# Variants of a nanobody against RnfH

The target was protein RnfH from Burkholderiales.

Target sequence: MAQADMVRISVCYARPDSVFLKEFDVLQGTTIAAAIVSSGVQQVCPEIDPSTMRVGIYGKLKTPDTVVRTGDRVEIYRALTADPKLARRRRVQKTRESGTREGQKWLRGGA

Starting nanobody, numbered sequentially along the chain: QLQLVESGGGLVQPGGSLRLSCAASGFTSDSDHMAWVRQPHGKGLEYIAQIWSSSGYIYYSDSVKGRFTISRDNAKNTLYLQMNSLKPEDTAMYYCAKSVEEGGRTKWYKGQGTQVTVSS

Modelled complex:
């Protein structure tokens, strides 16, 4: 048994207060959906639903069964949120909070 | 010698069941991720079930959720996939894959695969 042929990619998912970004190798022939599973992003961000998520490569929407290539950045797009209260918060505060994102935290509950 | 050996594939009628096994040997770490991936003829790989050894966390793709069950016997270093309610769309080469962290880099190893054909 030999090491399989691999391609090197990254997976990115941005939340309002944190960013998941992981660069790693996947098997040649891997699809976007499979790459997202292999990244482990769902363990950190369980709100991601592979059956409904919107995905892309370098800002262009793609189907989840698109085969990835070395150098691709797989992007998982959040569902649109229309919470006017959060959108009205001060811009300065938002920028500072985004700059501190490292540890993941989950809010548990239905909302 | 690093080895991943799949077995249990075959021809089965729709609605049938199969159980795949993957014997892993020569790997020195129990904290690695293991997965079942499949490749339908002429298409890309699909990760259909994955288990993280360190946390025991399990993932299933929507295409198999509720029908397939991944499990692992750590004492035998063997990965299993119980496939129930098989459909023609499940026809593919099924591979056992294992990730290993080496020098801060993830590497993937894939076996030779076992063919599953679901046909009436």
């Amino acid at each position: 048994m030999a090491q399989a042929d691999m391609v090197r990619i990254s997976v990115c998912y941005a939340r309002p207060d944190s960013v998941f970004l992981k660069e790693f190798d996947v098997l040649q022939g891997t699809t976007i959906a499979a790459a997202i599973v292999s990244s482990g992003v769902q363990q950190v961000c369980p709100e991601i639903d592979p059956s409904t998520m919107r995905v892309g490569i370098y800002g262009k929407l793609k189907t989840p069964d698109t085969v990835v290539r070395t150098g691709d950045r797989v992007e998982i797009y959040r569902a649109l949120t229309a919470d006017p209260k959060l959108a009205r918060r001060r811009r300065v505060q938002k920028t500072r909070e985004s700059g501190t994102r490292e540890g993941q935290k989950w809010l548990r509950g239905g909302a | 010698q690093l080895q991943l050996v799949e077995s249990g594939g075959g021809l089965v009628q729709p609605g049938g069941s199969l159980r795949l096994s993957c014997a892993a040997s020569g790997f020195t770490s129990d904290s690695d991720h293991m997965a079942w991936v499949r490749q339908p003829h002429g298409k890309g790989l699909e990760y259909i079930a994955q288990i993280w050894s360190s946390s025991g966390y399990i993932y299933y793709s929507d295409s198999v959720k509720g029908r397939f069950t991944i499990s692992r016997d750590n004492a035998k270093n063997t990965l299993y996939l119980q496939m129930n309610s098989l459909k023609p769309e499940d026809t593919a080469m099924y591979y056992c894959a294992k990730s290993v962290e080496e020098g801060g880099r993830t590497k993937w190893y894939k076996g030779q695969g076992t063919q599953v054909t679901v046909s009436s």

All structures and binding outcomes described here were computed rather than measured.

## The binder's second loop and its flanking strands

The first variant, W52S, replaced a binder tryptophan that lay against target Gly40 and Gln43 and hydrogen-bonded to the latter. Predicted binding moved upward from that of the starting design, and the variant became the current lead. Ser52 made no lasting contact with the target, which suggests that the bulky indole had hindered the fit more than its contacts had helped.

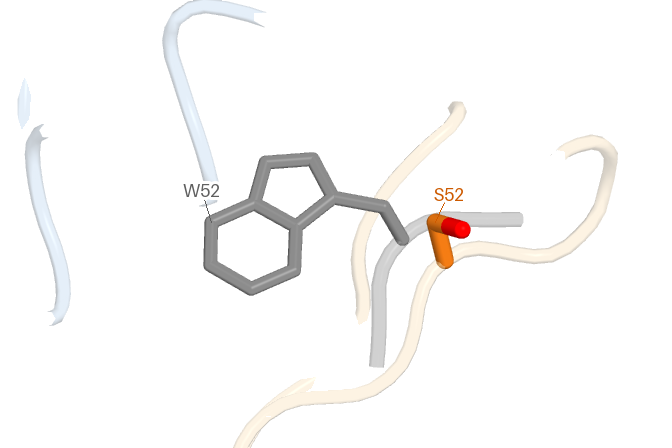
W52S, with the old binder laid onto the new pose, the old side chain gray and the new one orange; target residues, blue in close-ups, are too distant to appear here. Only one of the repeated predictions is pictured each time, with dashes for its possible hydrogen bonds; a bond that most other predictions lack is treated as absent in the text.

S54D changed a nearby binder serine that had no stable contact with the target. Applied to the current lead, the edit was predicted to be highly beneficial for binding, and it was carried forward. Asp54 made no stable contact either, so the contacts did not explain the gain. An effect on loop shape or longer-range electrostatics was possible.

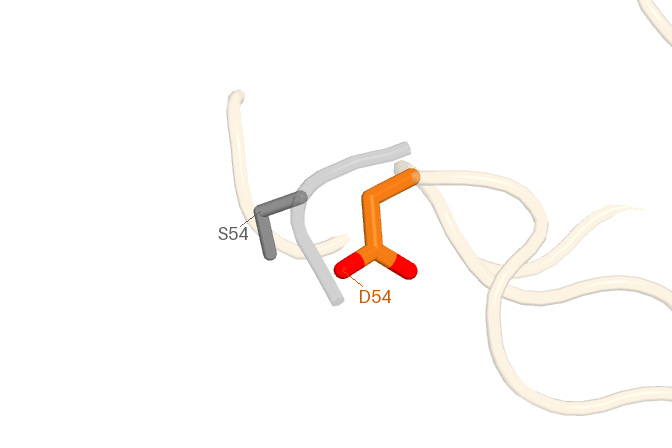
S54D, with no target residue near enough to be drawn.

Q50N shortened a binder glutamine that rested on target Val37 and hydrogen-bonded to Ser38. The predicted consequence was that binding was roughly preserved, and the current lead stayed in place. Asn50 kept both interactions and added packing and a backbone hydrogen bond at target Ala34, while binder His33 gained a bond to the backbone of target Val37. Either amide appeared to suit this helix, and the extra contacts brought no evident advantage.

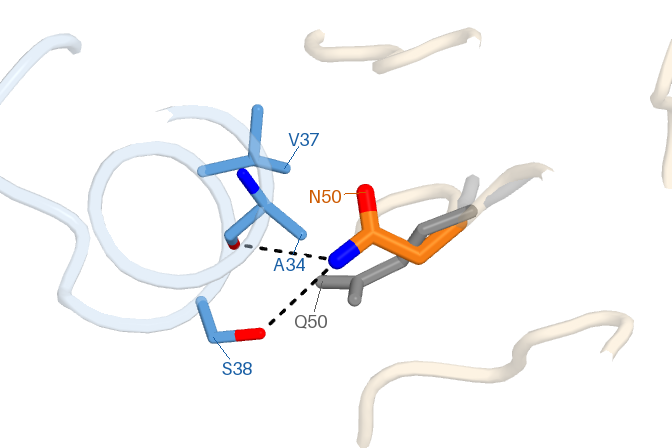
Q50N beside target Ala34, Val37 and Ser38.

I58Y introduced an aromatic ring in place of a binder isoleucine that did not steadily engage the target. Modelled affinity was greatly diminished versus the current lead, which kept Ile58. Tyr58 only grazed target Val37, and binder His33 lost its packing against that residue. In this setting, the larger side chain may have disturbed neighbouring contacts while offering little of its own.

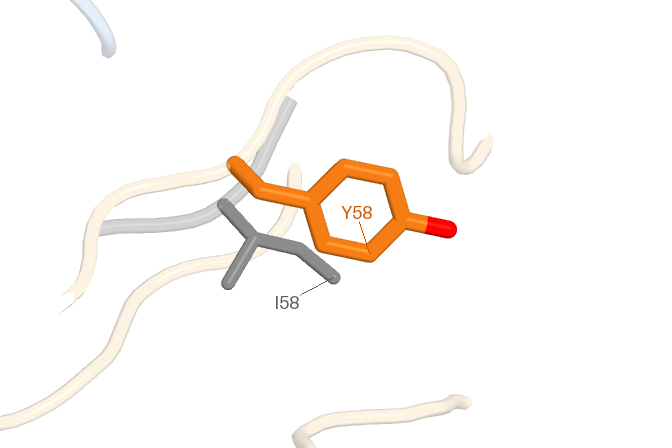
I58Y, with no target residue close enough to be shown.

Y59N replaced a binder tyrosine that, in the current lead, hydrogen-bonded to target Thr31 and lay across Thr31, Ala33 and Ala34. The computed result was a loss of binding, and the edit was dropped. Asn59 touched target Ala33 and Val37 but made no bond to Thr31. Binder Tyr47 also lost contact with target Leu27 and Gly29, although binder Ala97 gained contact with Leu27. Asparagine was probably too short to cover the alanines and reach the threonine at once.

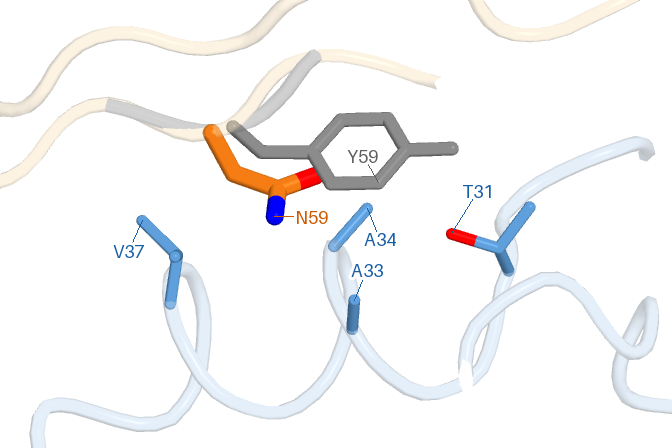
Y59N with target Thr31, Ala33, Ala34 and Val37.

## The binder's first and third loops

D32N/H33N/K107R altered both loops together. Binder Asp32 had no settled partner, His33 rested on target Val37 and Ser38, and Lys107 lay against target Gln3. Next to the current lead, the variant was predicted to bind worse, and it was set aside. Asn32 remained out of contact and Arg107 still met Gln3, whereas Asn33 only brushed Val37 and Ser38. Looser packing at position 33 was a plausible cause, but the effects of the three edits could not be separated.

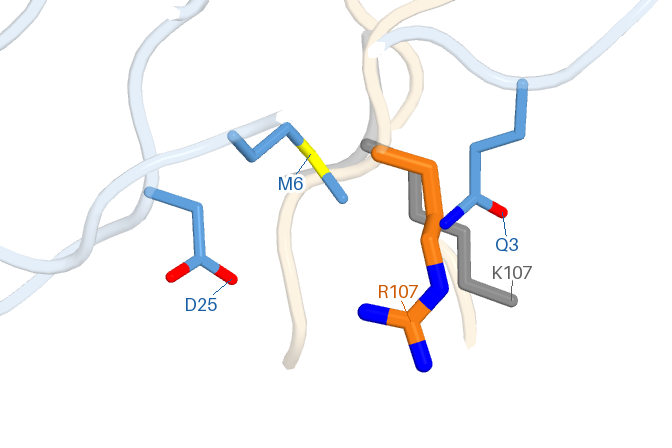
The K107R edit with target Gln3, Met6 and Asp25.

T106N changed a binder threonine that made only glancing contact with target Met6, Phe24 and Asp25. The direction of predicted binding was downward, so Thr106 was retained. Asn106 packed against target Asp25 and hydrogen-bonded to its backbone, contacts that did not account for the decline. The β-branched threonine may have mattered more for shaping the loop than for touching the target.

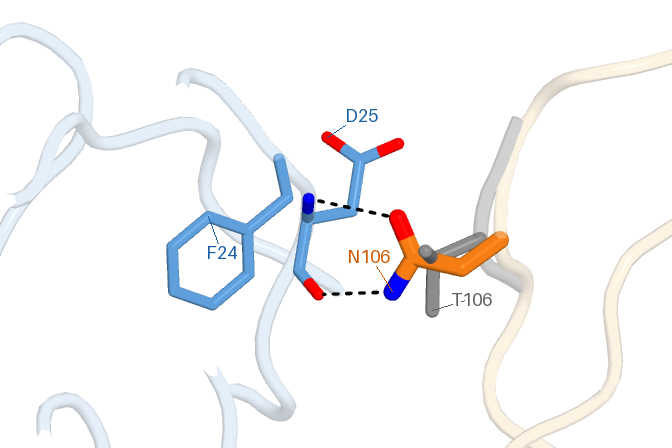
T106N near target Phe24 and Asp25, with the old binder laid onto the new pose.

Y109F removed the hydroxyl from a binder tyrosine lying against Met1 and Gln3 at the target's N-terminus. In this binder, the edit was predicted to be detrimental to binding, and it was not adopted. Phe109 touched the same residues, leaving the difference unexplained by contacts. A ring with a polar tip may be better suited to this stretch of target loop.

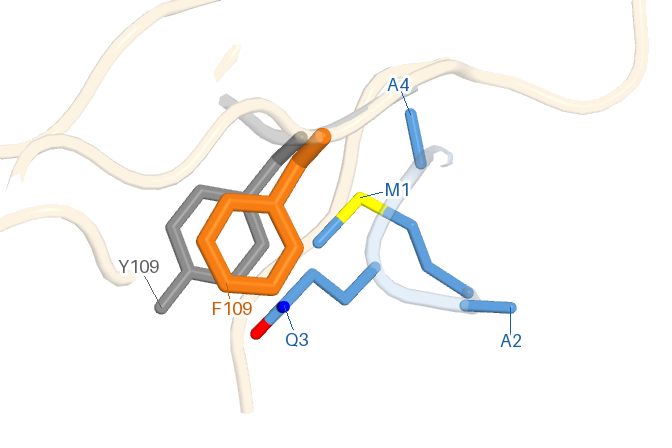
Y109F alongside target Met1, Ala2, Gln3 and Ala4.

H33L placed an aliphatic side chain where the binder's histidine met target Val37 and Ser38. Its expected consequence was weakened binding, and the current lead was unchanged. Leu33 stayed against Ser38 but no longer packed on Val37. Hydrophobicity alone seemed insufficient here, perhaps because leucine has neither a flat ring nor a polar group.

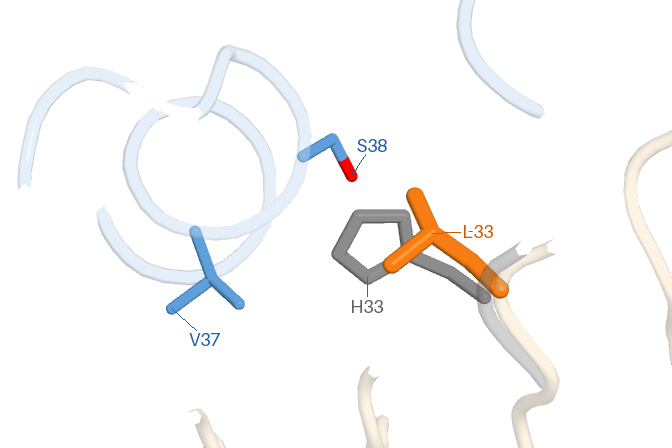
H33L facing target Val37 and Ser38.

## The target's helical face, from Ala33 to Gln43

Y57Q replaced the binder tyrosine that lay along target Gln42 and Gln43. Predicted affinity fell far below that of the current lead, and Tyr57 was kept. Gln57 touched the same glutamines, so no lost partner explained the size of the drop. A rigid ring probably offered them a broader, better-ordered surface than a flexible amide could.

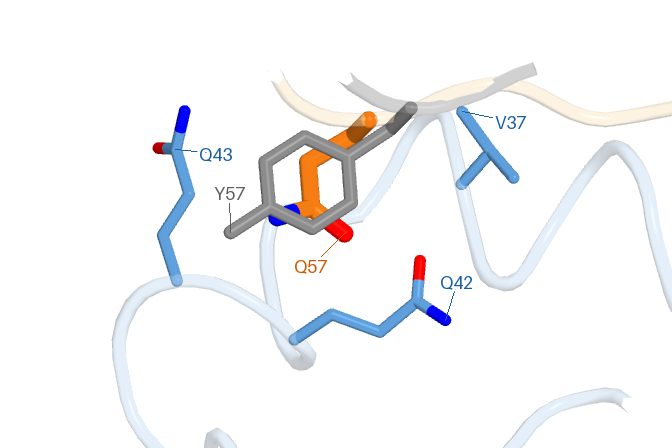
Y57Q with target Val37, Gln42 and Gln43.

H33N/Q50N/I58Y combined edits already seen in separate variants. In the current lead, binder His33 touched target Val37 and Ser38, Gln50 packed against Val37 and bonded to Ser38, and Ile58 had no regular contact. The binding prediction was a gain, and all three edits were carried forward.

Asn33 packed against target Ser38 and hydrogen-bonded to its backbone. Asn50 bonded to target Ser38 and the Ala34 backbone while touching Ala34 and Val37, and Tyr58 just reached Val37. Elsewhere, binder Tyr57 gained a bond to the backbone of target Gln42, and binder Ala97 met target Leu27. Alone, Q50N had been predicted to be about neutral and I58Y very harmful, while H33N had belonged to an unfavourable combination. The edits therefore seemed to depend on their context, and none could be credited individually.

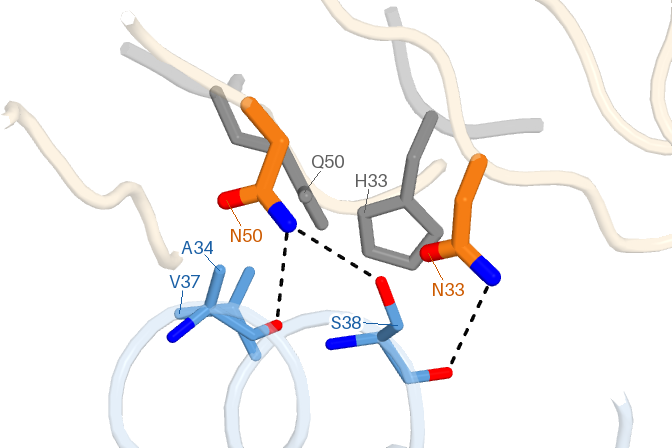
The Q50N and H33N edits beside target Ala34, Val37 and Ser38.

Y59P substituted proline for the binder tyrosine that still bonded to target Thr31 and covered Thr31, Ala33 and Ala34. Compared with the current lead, the variant was predicted to bind far worse and was discarded. It could not be placed reliably on the target, so no new contacts could be assigned. Like asparagine, proline removed the ring and its hydroxyl, and its constrained backbone may also have distorted the binder's strand.

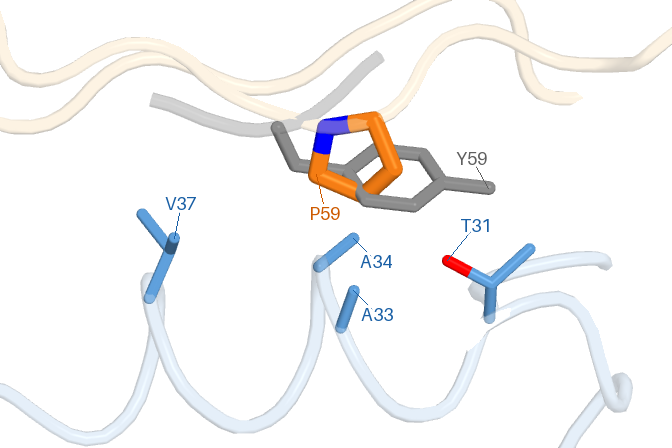
Y59P with target Thr31, Ala33, Ala34 and Val37.

Y57W enlarged the binder ring that lay on target Gln42 and Gln43 and now bonded to the Gln42 backbone. Computed binding moved downward, and the current lead stood. Trp57 touched target Val37, Gln42, Ile48 and Pro50 but gave up the hydrogen bond and the Gln43 contact. Reaching more hydrophobic surface apparently did not compensate for the fit of tyrosine against both glutamines.

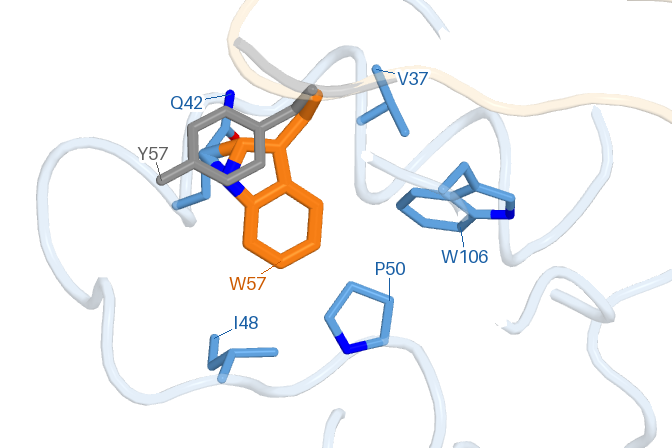
Y57W among target Val37, Gln42, Ile48, Pro50 and Trp106.

N33Y replaced the binder asparagine that touched target Ser38 and bonded to its backbone. Applied to the current lead, it was predicted to benefit binding and was carried forward. Tyr33 packed against target Val37 and Ser38 and hydrogen-bonded to Gln43, although the bonds from binder Asn50 to target Ser38 and from binder Tyr57 to the target Gln42 backbone were lost. Tyrosine probably combined the ring packing seen with histidine and a polar reach that leucine lacked.

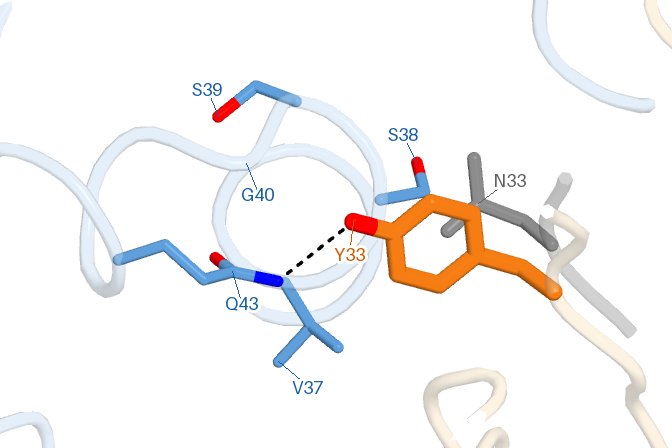
N33Y with target Val37, Ser38, Ser39, Gly40 and Gln43.

Y57R introduced a long, charged side chain where the binder's tyrosine still rested on target Gln42 and Gln43. The modelled consequence was weaker binding, and the edit was not kept. Arg57 held on to Gln42 alone. Together with the glutamine and tryptophan variants, this suggested that the site preferred an aromatic ring of about the size of tyrosine.

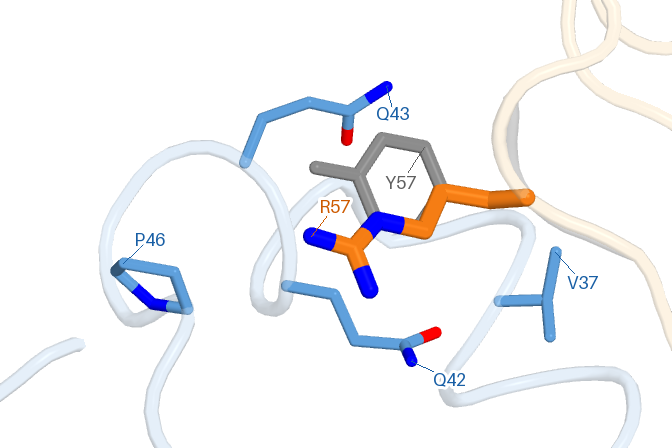
Y57R near target Val37, Gln42, Gln43 and Pro46.

## The target's strands around Met6 and Leu27

W108L replaced a binder tryptophan that packed against target Met6, Val26 and Leu27, hydrogen-bonded to the Asp25 backbone and shared a backbone-to-backbone bond with Ala4. Predicted affinity was sharply diminished versus the current lead, which retained Trp108.

Leu108 met the same hydrophobic residues, but both hydrogen bonds disappeared and the binder shifted on the target. Binder Leu4, Tyr33 and Ala97 lost their packing on target Met1, Val37 and Leu27, respectively. In exchange, the binder's own Val37 met target Leu27, and binder Asn50 and Asp54 bonded to target Ser38 and Gln43, respectively. The indole probably anchored the pose by supplying both a broad surface and a hydrogen-bond donor.

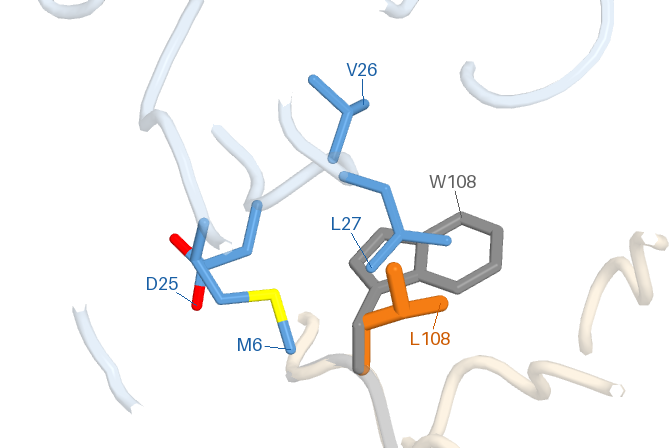
W108L with target Met6, Asp25, Val26 and Leu27, the old binder laid onto the new pose.

## The interface as a whole

The best design of the series carried N33Y on top of the earlier retained edits, making it H33Y/Q50N/W52S/S54D/I58Y relative to the start. It was predicted to bind far better than the starting nanobody, and its interface was modelled with confidence.

Final sequence: QLQLVESGGGLVQPGGSLRLSCAASGFTSDSDYMAWVRQPHGKGLEYIANISSDSGYYYYSDSVKGRFTISRDNAKNTLYLQMNSLKPEDTAMYYCAKSVEEGGRTKWYKGQGTQVTVSS

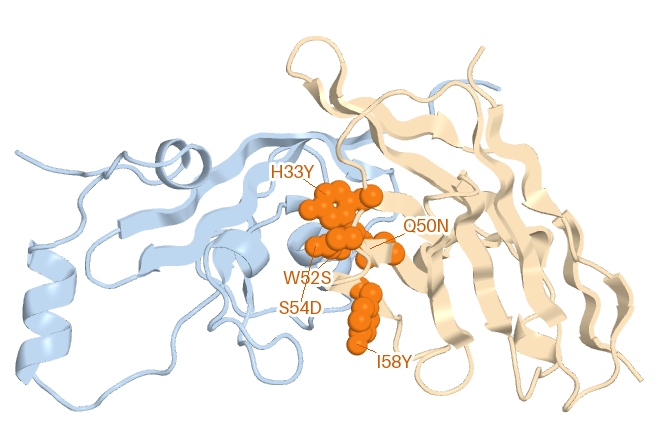
The final complex, with the target pale blue, the binder pale orange and the side chains that differ from the start as orange spheres.

The predictions favoured a binder that held two neighbouring surfaces of RnfH, largely through aromatic side chains bearing polar groups. On the target's strands and N-terminus, they favoured tryptophan at binder position 108, covering Met6, Val26 and Leu27 while bonding to the target backbone, with tyrosine at 109 and threonine at 106. Binder Tyr47 and Ala97 also met target Leu27, and binder Arg105 formed a salt bridge with target Asp25, although these positions were not varied.

On the helical face, the predictions favoured tyrosine at binder position 59 for target Thr31, Ala33 and Ala34, at 33 for Val37, Ser38 and Gln43, and at 57 for Gln42 and Gln43. Binder position 50 accepted either amide. A small serine at 52 and an aspartate at 54 were preferred despite making no steady contact, while Tyr58 was supported only in combination with other edits.

The edits to avoid were leucine at 33 or 108, the tested replacements of Tyr57 and Tyr59, and removal of the Tyr109 hydroxyl. Added contacts were by themselves a poor guide, since a new hydrogen bond at binder position 106 accompanied weaker predicted binding, whereas giving one up at 52 accompanied a gain.